Mutations in an antibody Fv designed against an antibiotic biosynthesis monooxygenase

The binder covered a surface formed by a helical stretch and an adjoining strand of an antibiotic biosynthesis monooxygenase from Hyphomicrobiales. This surface mixed basic side chains with small nonpolar ones. All structures and mutational effects were computed, and none was measured experimentally.

Target sequence: MIYVVATLTIKPGSLEALRAPAAACIAETLKEKGCIAYELHQSLSDPEKLVFVEKWETREDLTAHSKQPHLAVWRDASAPHLVSRAIEIVHADKVEEF

Starting Fv sequences: VH: QVQLKESGPGLVAPSQSLSITCTVSGFPLKYYYVNWVRQPPGKGLEWLGMIYDDGDTDYNSALKSRLSISKDNSKSQVFLKMNSLHTDDTARYYCARVQNLSLLYWGQGTTLTVSS VL: DIQMTQSPASLSASVGETVTITCRASGNIGKYVAWYQQKQGKSPQLLVYYASNLADGVPSRFSGSGSGTQYSLKINSLQPEDFGSYYCQHVYLGPFTFGGGTKLEIK

The two are predicted to dock like this:
Amino acid sequence: MIYVVATLTIKPGSLEALRAPAAACIAETLKEKGCIAYELHQSLSDPEKLVFVEKWETREDLTAHSKQPHLAVWRDASAPHLVSRAIEIVHADKVEEF
Amino acid sequence: QVQLKESGPGLVAPSQSLSITCTVSGFPLKYYYVNWVRQPPGKGLEWLGMIYDDGDTDYNSALKSRLSISKDNSKSQVFLKMNSLHTDDTARYYCARVQNLSLLYWGQGTTLTVSS
Amino acid sequence: DIQMTQSPASLSASVGETVTITCRASGNIGKYVAWYQQKQGKSPQLLVYYASNLADGVPSRFSGSGSGTQYSLKINSLQPEDFGSYYCQHVYLGPFTFGGGTKLEIK
């Protein structure tokens, strides 16, 4: 089980330019083999902080995702608006349901 | 302004290695994909490989045993290495940046001649 | 790997004519096709992306079309500056192969 936390800090006023490209990327990504969850969130306390929360069956599925044309389209759309991007890939040994 | 510029050795003997550097400016290399493409004299374009934003790579299937693409984001440089050169590797070598899945920004290219 | 078969290999036409260049992919590439122009001694320049979208600054006399495995680049009202070579490329999943090219000569 792979979890991904991708934190994006965007330039002020950039969110509306990113909304449609992000929605398109999410829609295609949810069709990919091994994609269990793929959602973009905005911080309540910082409107320029966005977080992708992702869940993948295998690390190989995540690697295949990184090569998809719809992700490349998202990269192109988002890159001019980025201040920074930090991606954490979490290899979960155990997931407890609460 | 987006720019890419290739620099390489110009002339190399057979069996040796090629090393070409693509220096980029006007964009943060960390967030973009860069391709290598070559063109033998009087012939068409041949895709060599791509380096993704995360440093992963794809290569031309026929050449992949001899190719290595890497980058240094802090220096804004992408590197092409090709081992075991032969005269068929004589070509103009380009780096290009992806936009909309396509190669929108190209370097001017650098010529490599492989000759004894 | 997906191969791109481009035709014709060469083409001669007069200023003001309309020409069409075609590419056939060996498998469905879902409109992930780019077209490039290369003038003698220059780097390639993007003309069309995603089968039918013109790159910025490309004259409207250029148009791309196609779906599945069949794609075309059309040049209406050919101009002297359109002389050169043209290449298609699939940009679906790597390897990202080019077509063999078309050399366009102006009569």

Residues were numbered sequentially along each chain, not by an antibody convention. Each variant was made from and compared with the reference, meaning the best design up to that point, initially the starting Fv.

The first variant combined heavy-chain Y31L, D53G and N100Y. Y31 had rested against target L82 and R85 and hydrogen-bonded to the R85 backbone, D53 had formed salt bridges with target R75 and R85, and the N100 backbone had bonded to target D76. The variant was predicted to underperform the reference by a wide margin and was discarded. It could not be placed reliably on the target, and no single mutation could be blamed.

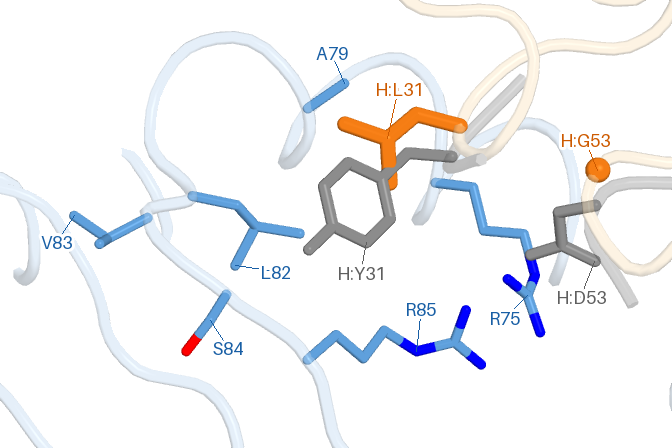
Heavy-chain Y31L and D53G are shown near target R75, L82 and R85, with old side chains in gray, new ones in orange and target residues in blue. Each close-up shows one of several predicted models, with close polar atoms joined by dashes; only those that persist from model to model count as bonds in the text.

Heavy-chain Y33D replaced a ring that lay against target A72. The mutation reduced predicted binding and was not kept. The aspartate formed a salt bridge with target R75, which apparently did not compensate for the lost aromatic packing.

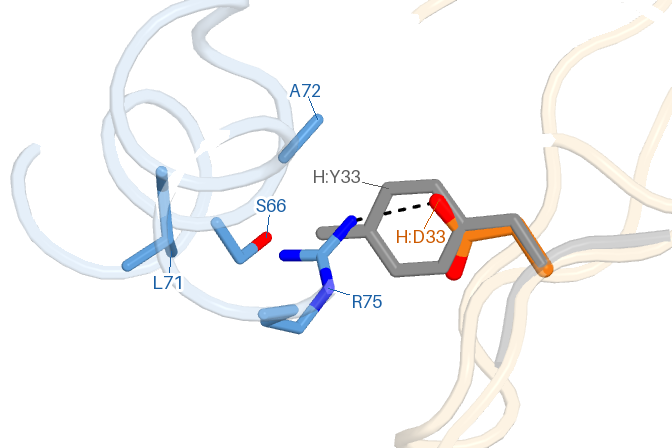
Heavy-chain Y33D is shown with target S66, L71, A72 and R75.

Heavy-chain D56T replaced a salt-bridge partner of target K67. Upon this mutation, the complex was expected to form about as readily, and the reference stood. Threonine packed against K67, and the heavy-chain T57 backbone gained a hydrogen bond to the same lysine, perhaps offsetting the lost charge pair.

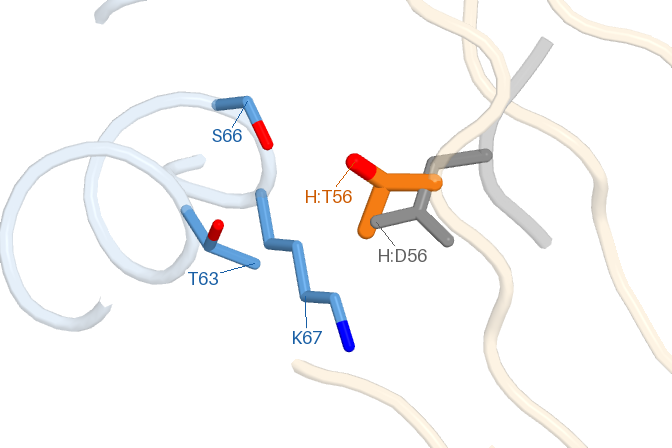
Heavy-chain D56T is shown with target T63, S66 and K67.

Heavy-chain D56E lengthened that same partner of target K67 by one methylene group. The modelled interaction was reinforced, and this variant became the reference. Glutamate left K67 to lie against target T63, while heavy-chain D54 gained a hydrogen bond to target S66 and the heavy-chain T57 backbone gained one to K67. Because the T57 bond had also appeared with threonine, the T63 and S66 contacts were the likelier sources of the gain.

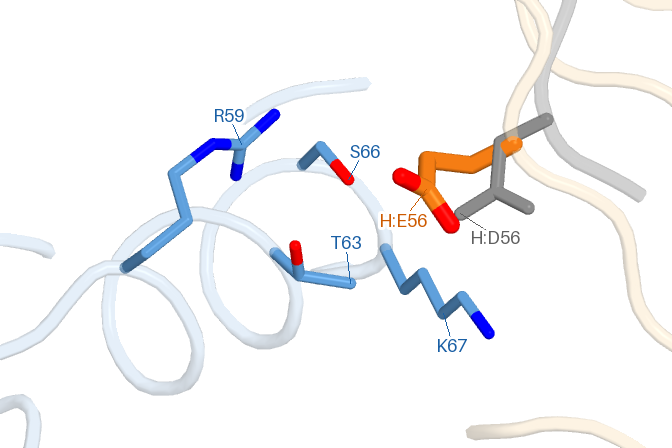
Heavy-chain D56E is shown with target R59, T63, S66 and K67.

Heavy-chain V34I enlarged a residue that had no consistent contact with the target. The binder was predicted to perform like the reference, which was retained. Isoleucine likewise made no lasting contact, which probably explained why an extra carbon mattered so little.

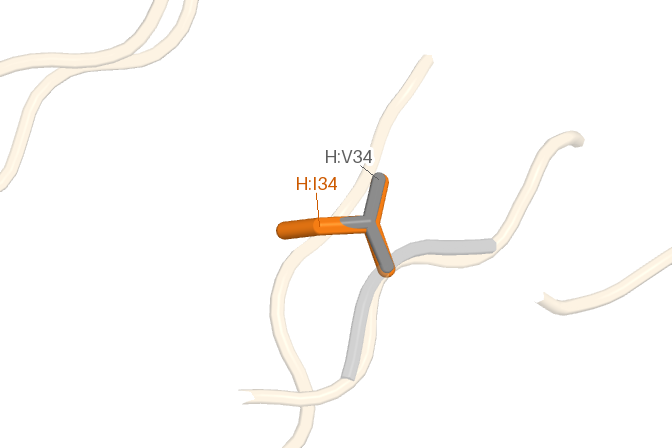
Heavy-chain V34I is shown, with no target residue near enough to be drawn.

Heavy-chain V34I was then combined with heavy-chain D54L and light-chain Y92G. V34 had lain outside the interface, D54 had hydrogen-bonded to target S66, and Y92 had rested on target P69. Together the mutations boosted predicted binding, and all three were carried forward. Heavy-chain L54 packed against target I87, whereas light-chain G92 only grazed P69. Elsewhere in the heavy chain, D53 gained packing against target R75, E56 formed a salt bridge with target R59, and L101 lost its contact with target A72. The nonpolar pairing of leucine with I87 was a plausible contributor, but D54L was never tested alone.

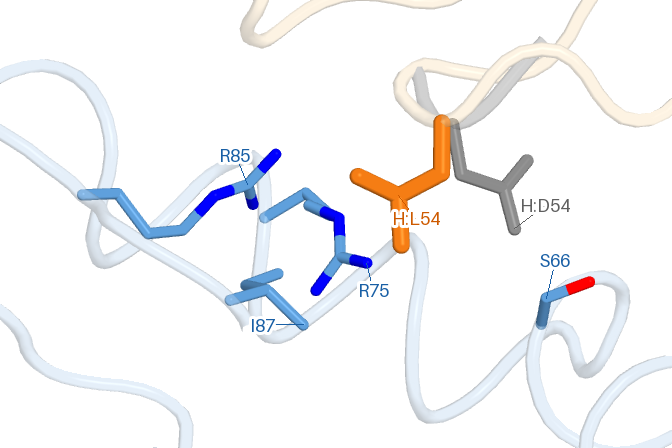
Heavy-chain D54L is shown with target S66, R75, R85 and I87.

Heavy-chain D53P replaced the aspartate that lay against target R75 and paired with both R75 and R85. Upon this mutation, the complex was expected to form far less readily, and aspartate was kept. Proline still packed against R75 but made neither salt bridge, suggesting that charge mattered more than contact alone. Its ring may also have constrained the loop.

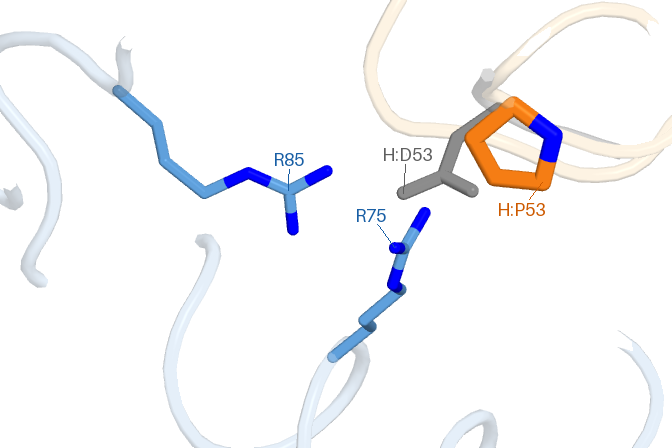
Heavy-chain D53P is shown with target R75 and R85.

Light-chain L93W put a large aromatic group where leucine had contacted target Q68 and P69. The computed interaction was essentially undisturbed, and leucine remained in the reference. Tryptophan made no persistent contact with the target, so the packing at this position seemed to contribute little.

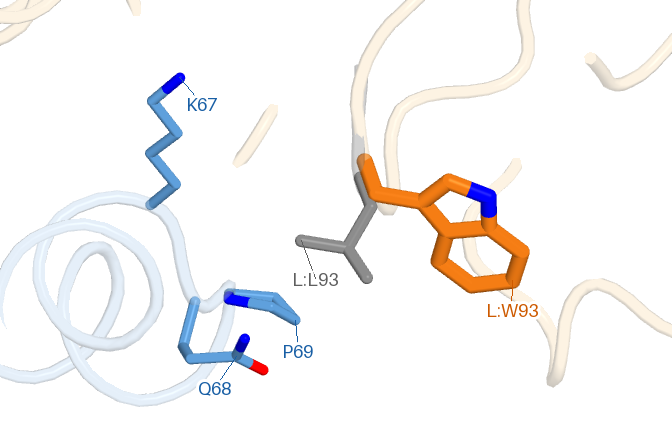
Light-chain L93W is shown with target K67, Q68 and P69.

Heavy-chain Y52Q exchanged the ring lying against target K67 for a flexible amide. The binder was predicted to fall far short of the reference and was set aside. Glutamine only brushed target S66 and K67. Heavy-chain T57 lost its backbone bond to K67, heavy-chain D58 lost its packing there, and heavy-chain Y31 lost its bond to the target R85 backbone, although heavy-chain L101 regained target A72. The tyrosine thus appeared to support contacts beyond its own.

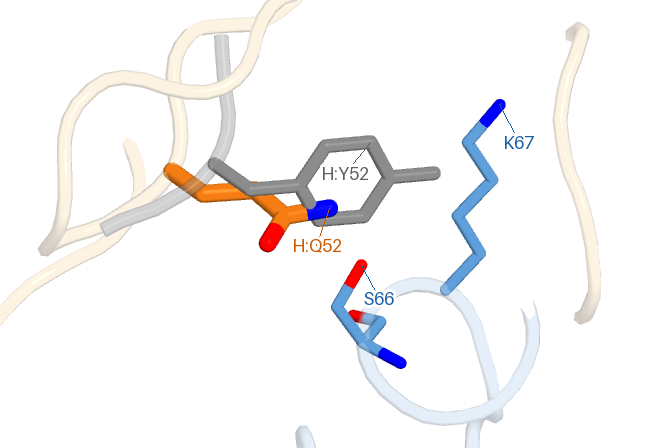
Heavy-chain Y52Q is shown with target S66 and K67.

Heavy-chain Y52D placed a negative charge where the same ring had met target K67. In this binder, the mutation sharply reduced predicted binding and was rejected. Aspartate made only glancing contact with target S66 and R75. K67 lost its bond to the heavy-chain T57 backbone and both its packing and its salt bridge with heavy-chain D58. New packing of heavy-chain L54 and L101 against target R75 and A72, respectively, did not compensate. Both replacements suggested that the ring held the lysine in place for its other partners.

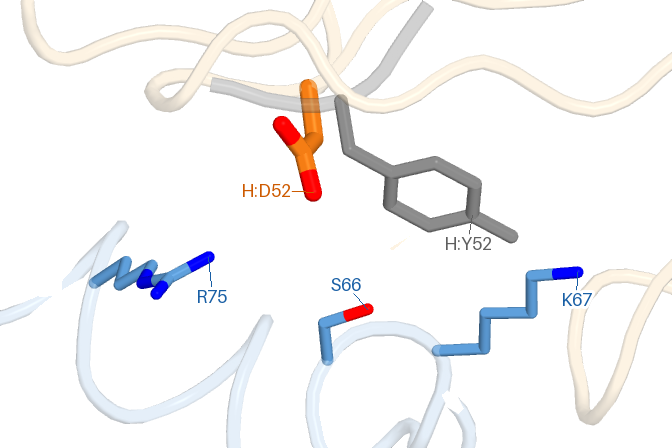
Heavy-chain Y52D is shown with target S66, K67 and R75.

Heavy-chain D53S substituted a small neutral side chain for the carboxylate paired with target R75 and R85. The modelled complex formed less readily, and the reference was unchanged. Serine scarcely reached either arginine, although the heavy-chain K30 backbone gained a hydrogen bond to R85. As with proline, the missing salt bridges were the likely cause, and the milder penalty may have reflected serine's greater backbone freedom.

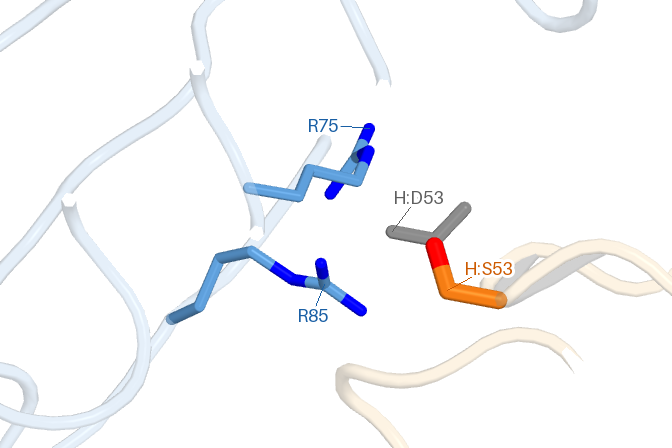
Heavy-chain D53S is shown with target R75 and R85.

Heavy-chain L101F enlarged the residue seated against target P69 and V73. Owing to this mutation, the predicted interaction was severely undermined, and leucine was retained. Phenylalanine kept both contacts and added target A72, so the contacts did not explain the result. The rigid ring may have fitted this helical surface less well than a branched chain.

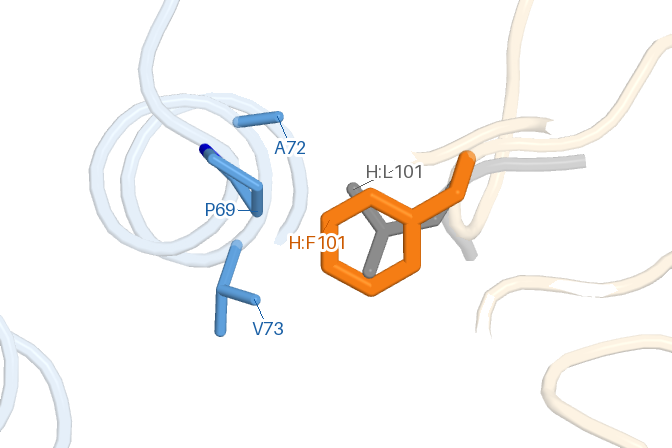
Heavy-chain L101F is shown with target P69, A72 and V73.

Light-chain G92H introduced a ring where glycine had only skimmed target P69. The binder was computed to perform on a par with the reference, and glycine stayed. Histidine packed against P69, as the original tyrosine had, which implied that this contact offered little net benefit.

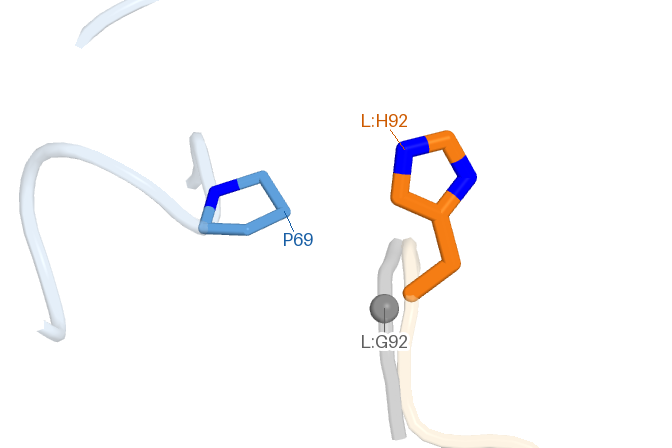
Light-chain G92H is shown with target P69.

Heavy-chain Y33H changed a tyrosine that, in this reference, lay against both target A72 and R75. The mutation weakened predicted binding and was dropped. Histidine retained only a marginal contact with A72. Together with the aspartate variant, this suggested that the position needed the broader surface of tyrosine.

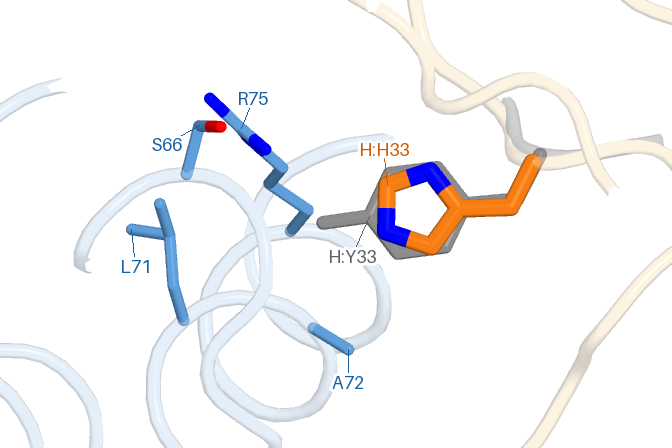
Heavy-chain Y33H is shown with target S66, L71, A72 and R75.

Heavy-chain K30E reversed the charge of a residue in faint contact with target R85. Upon this mutation, the complex was expected to form more readily, and the variant became the reference. The E30 backbone hydrogen-bonded to R85, while heavy-chain Y31 lost its bond to the R85 backbone. No new salt bridge appeared, so the gain may have come partly from relieving repulsion between lysine and arginine.

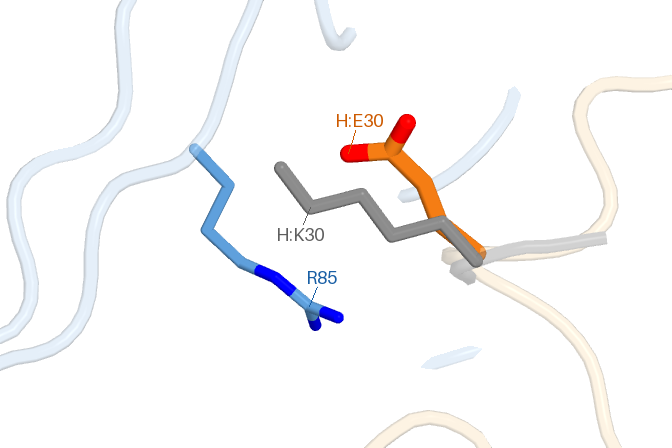
Heavy-chain K30E is shown with target R85.

The best design overall carried heavy-chain K30E, V34I, D54L and D56E with light-chain Y92G. It was predicted to bind far better than the starting Fv, and its interface was modelled with confidence.

Final Fv sequences: VH: QVQLKESGPGLVAPSQSLSITCTVSGFPLEYYYINWVRQPPGKGLEWLGMIYDLGETDYNSALKSRLSISKDNSKSQVFLKMNSLHTDDTARYYCARVQNLSLLYWGQGTTLTVSS VL: DIQMTQSPASLSASVGETVTITCRASGNIGKYVAWYQQKQGKSPQLLVYYASNLADGVPSRFSGSGSGTQYSLKINSLQPEDFGSYYCQHVGLGPFTFGGGTKLEIK

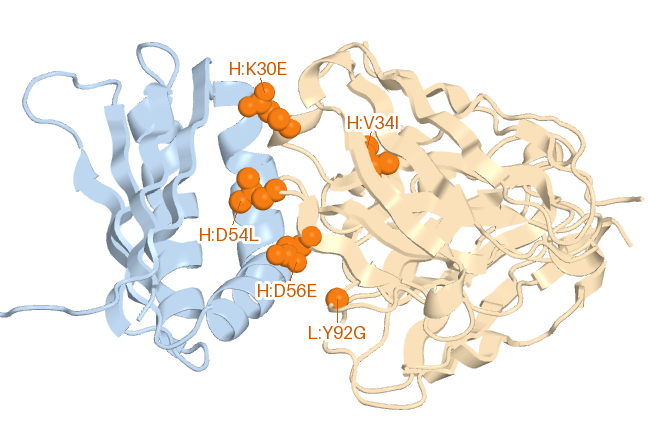
The whole final complex is shown with the target in pale blue, the binder in pale orange and the side chains that differ from the start as orange spheres.

Against this target, the predictions favored an interface carried by the heavy chain. Its core comprised an aspartate at 53 paired with target R75 and R85, a tyrosine at 52 against target K67, a tyrosine at 33 over target A72 and R75, and a leucine at 101 against target P69 and V73. Around this core, they favored glutamates at heavy-chain 30 and 56, near target R85 and R59, respectively. Leucine at heavy-chain 54, facing target I87, was supported only as part of a combination, while heavy-chain 34 and light-chain 92 and 93 tolerated the substitutions tried. The changes to avoid were removing the charge at heavy-chain 53, putting phenylalanine at heavy-chain 101, and trading either core tyrosine for a smaller polar residue, even an acidic one that seemed suited to this basic surface.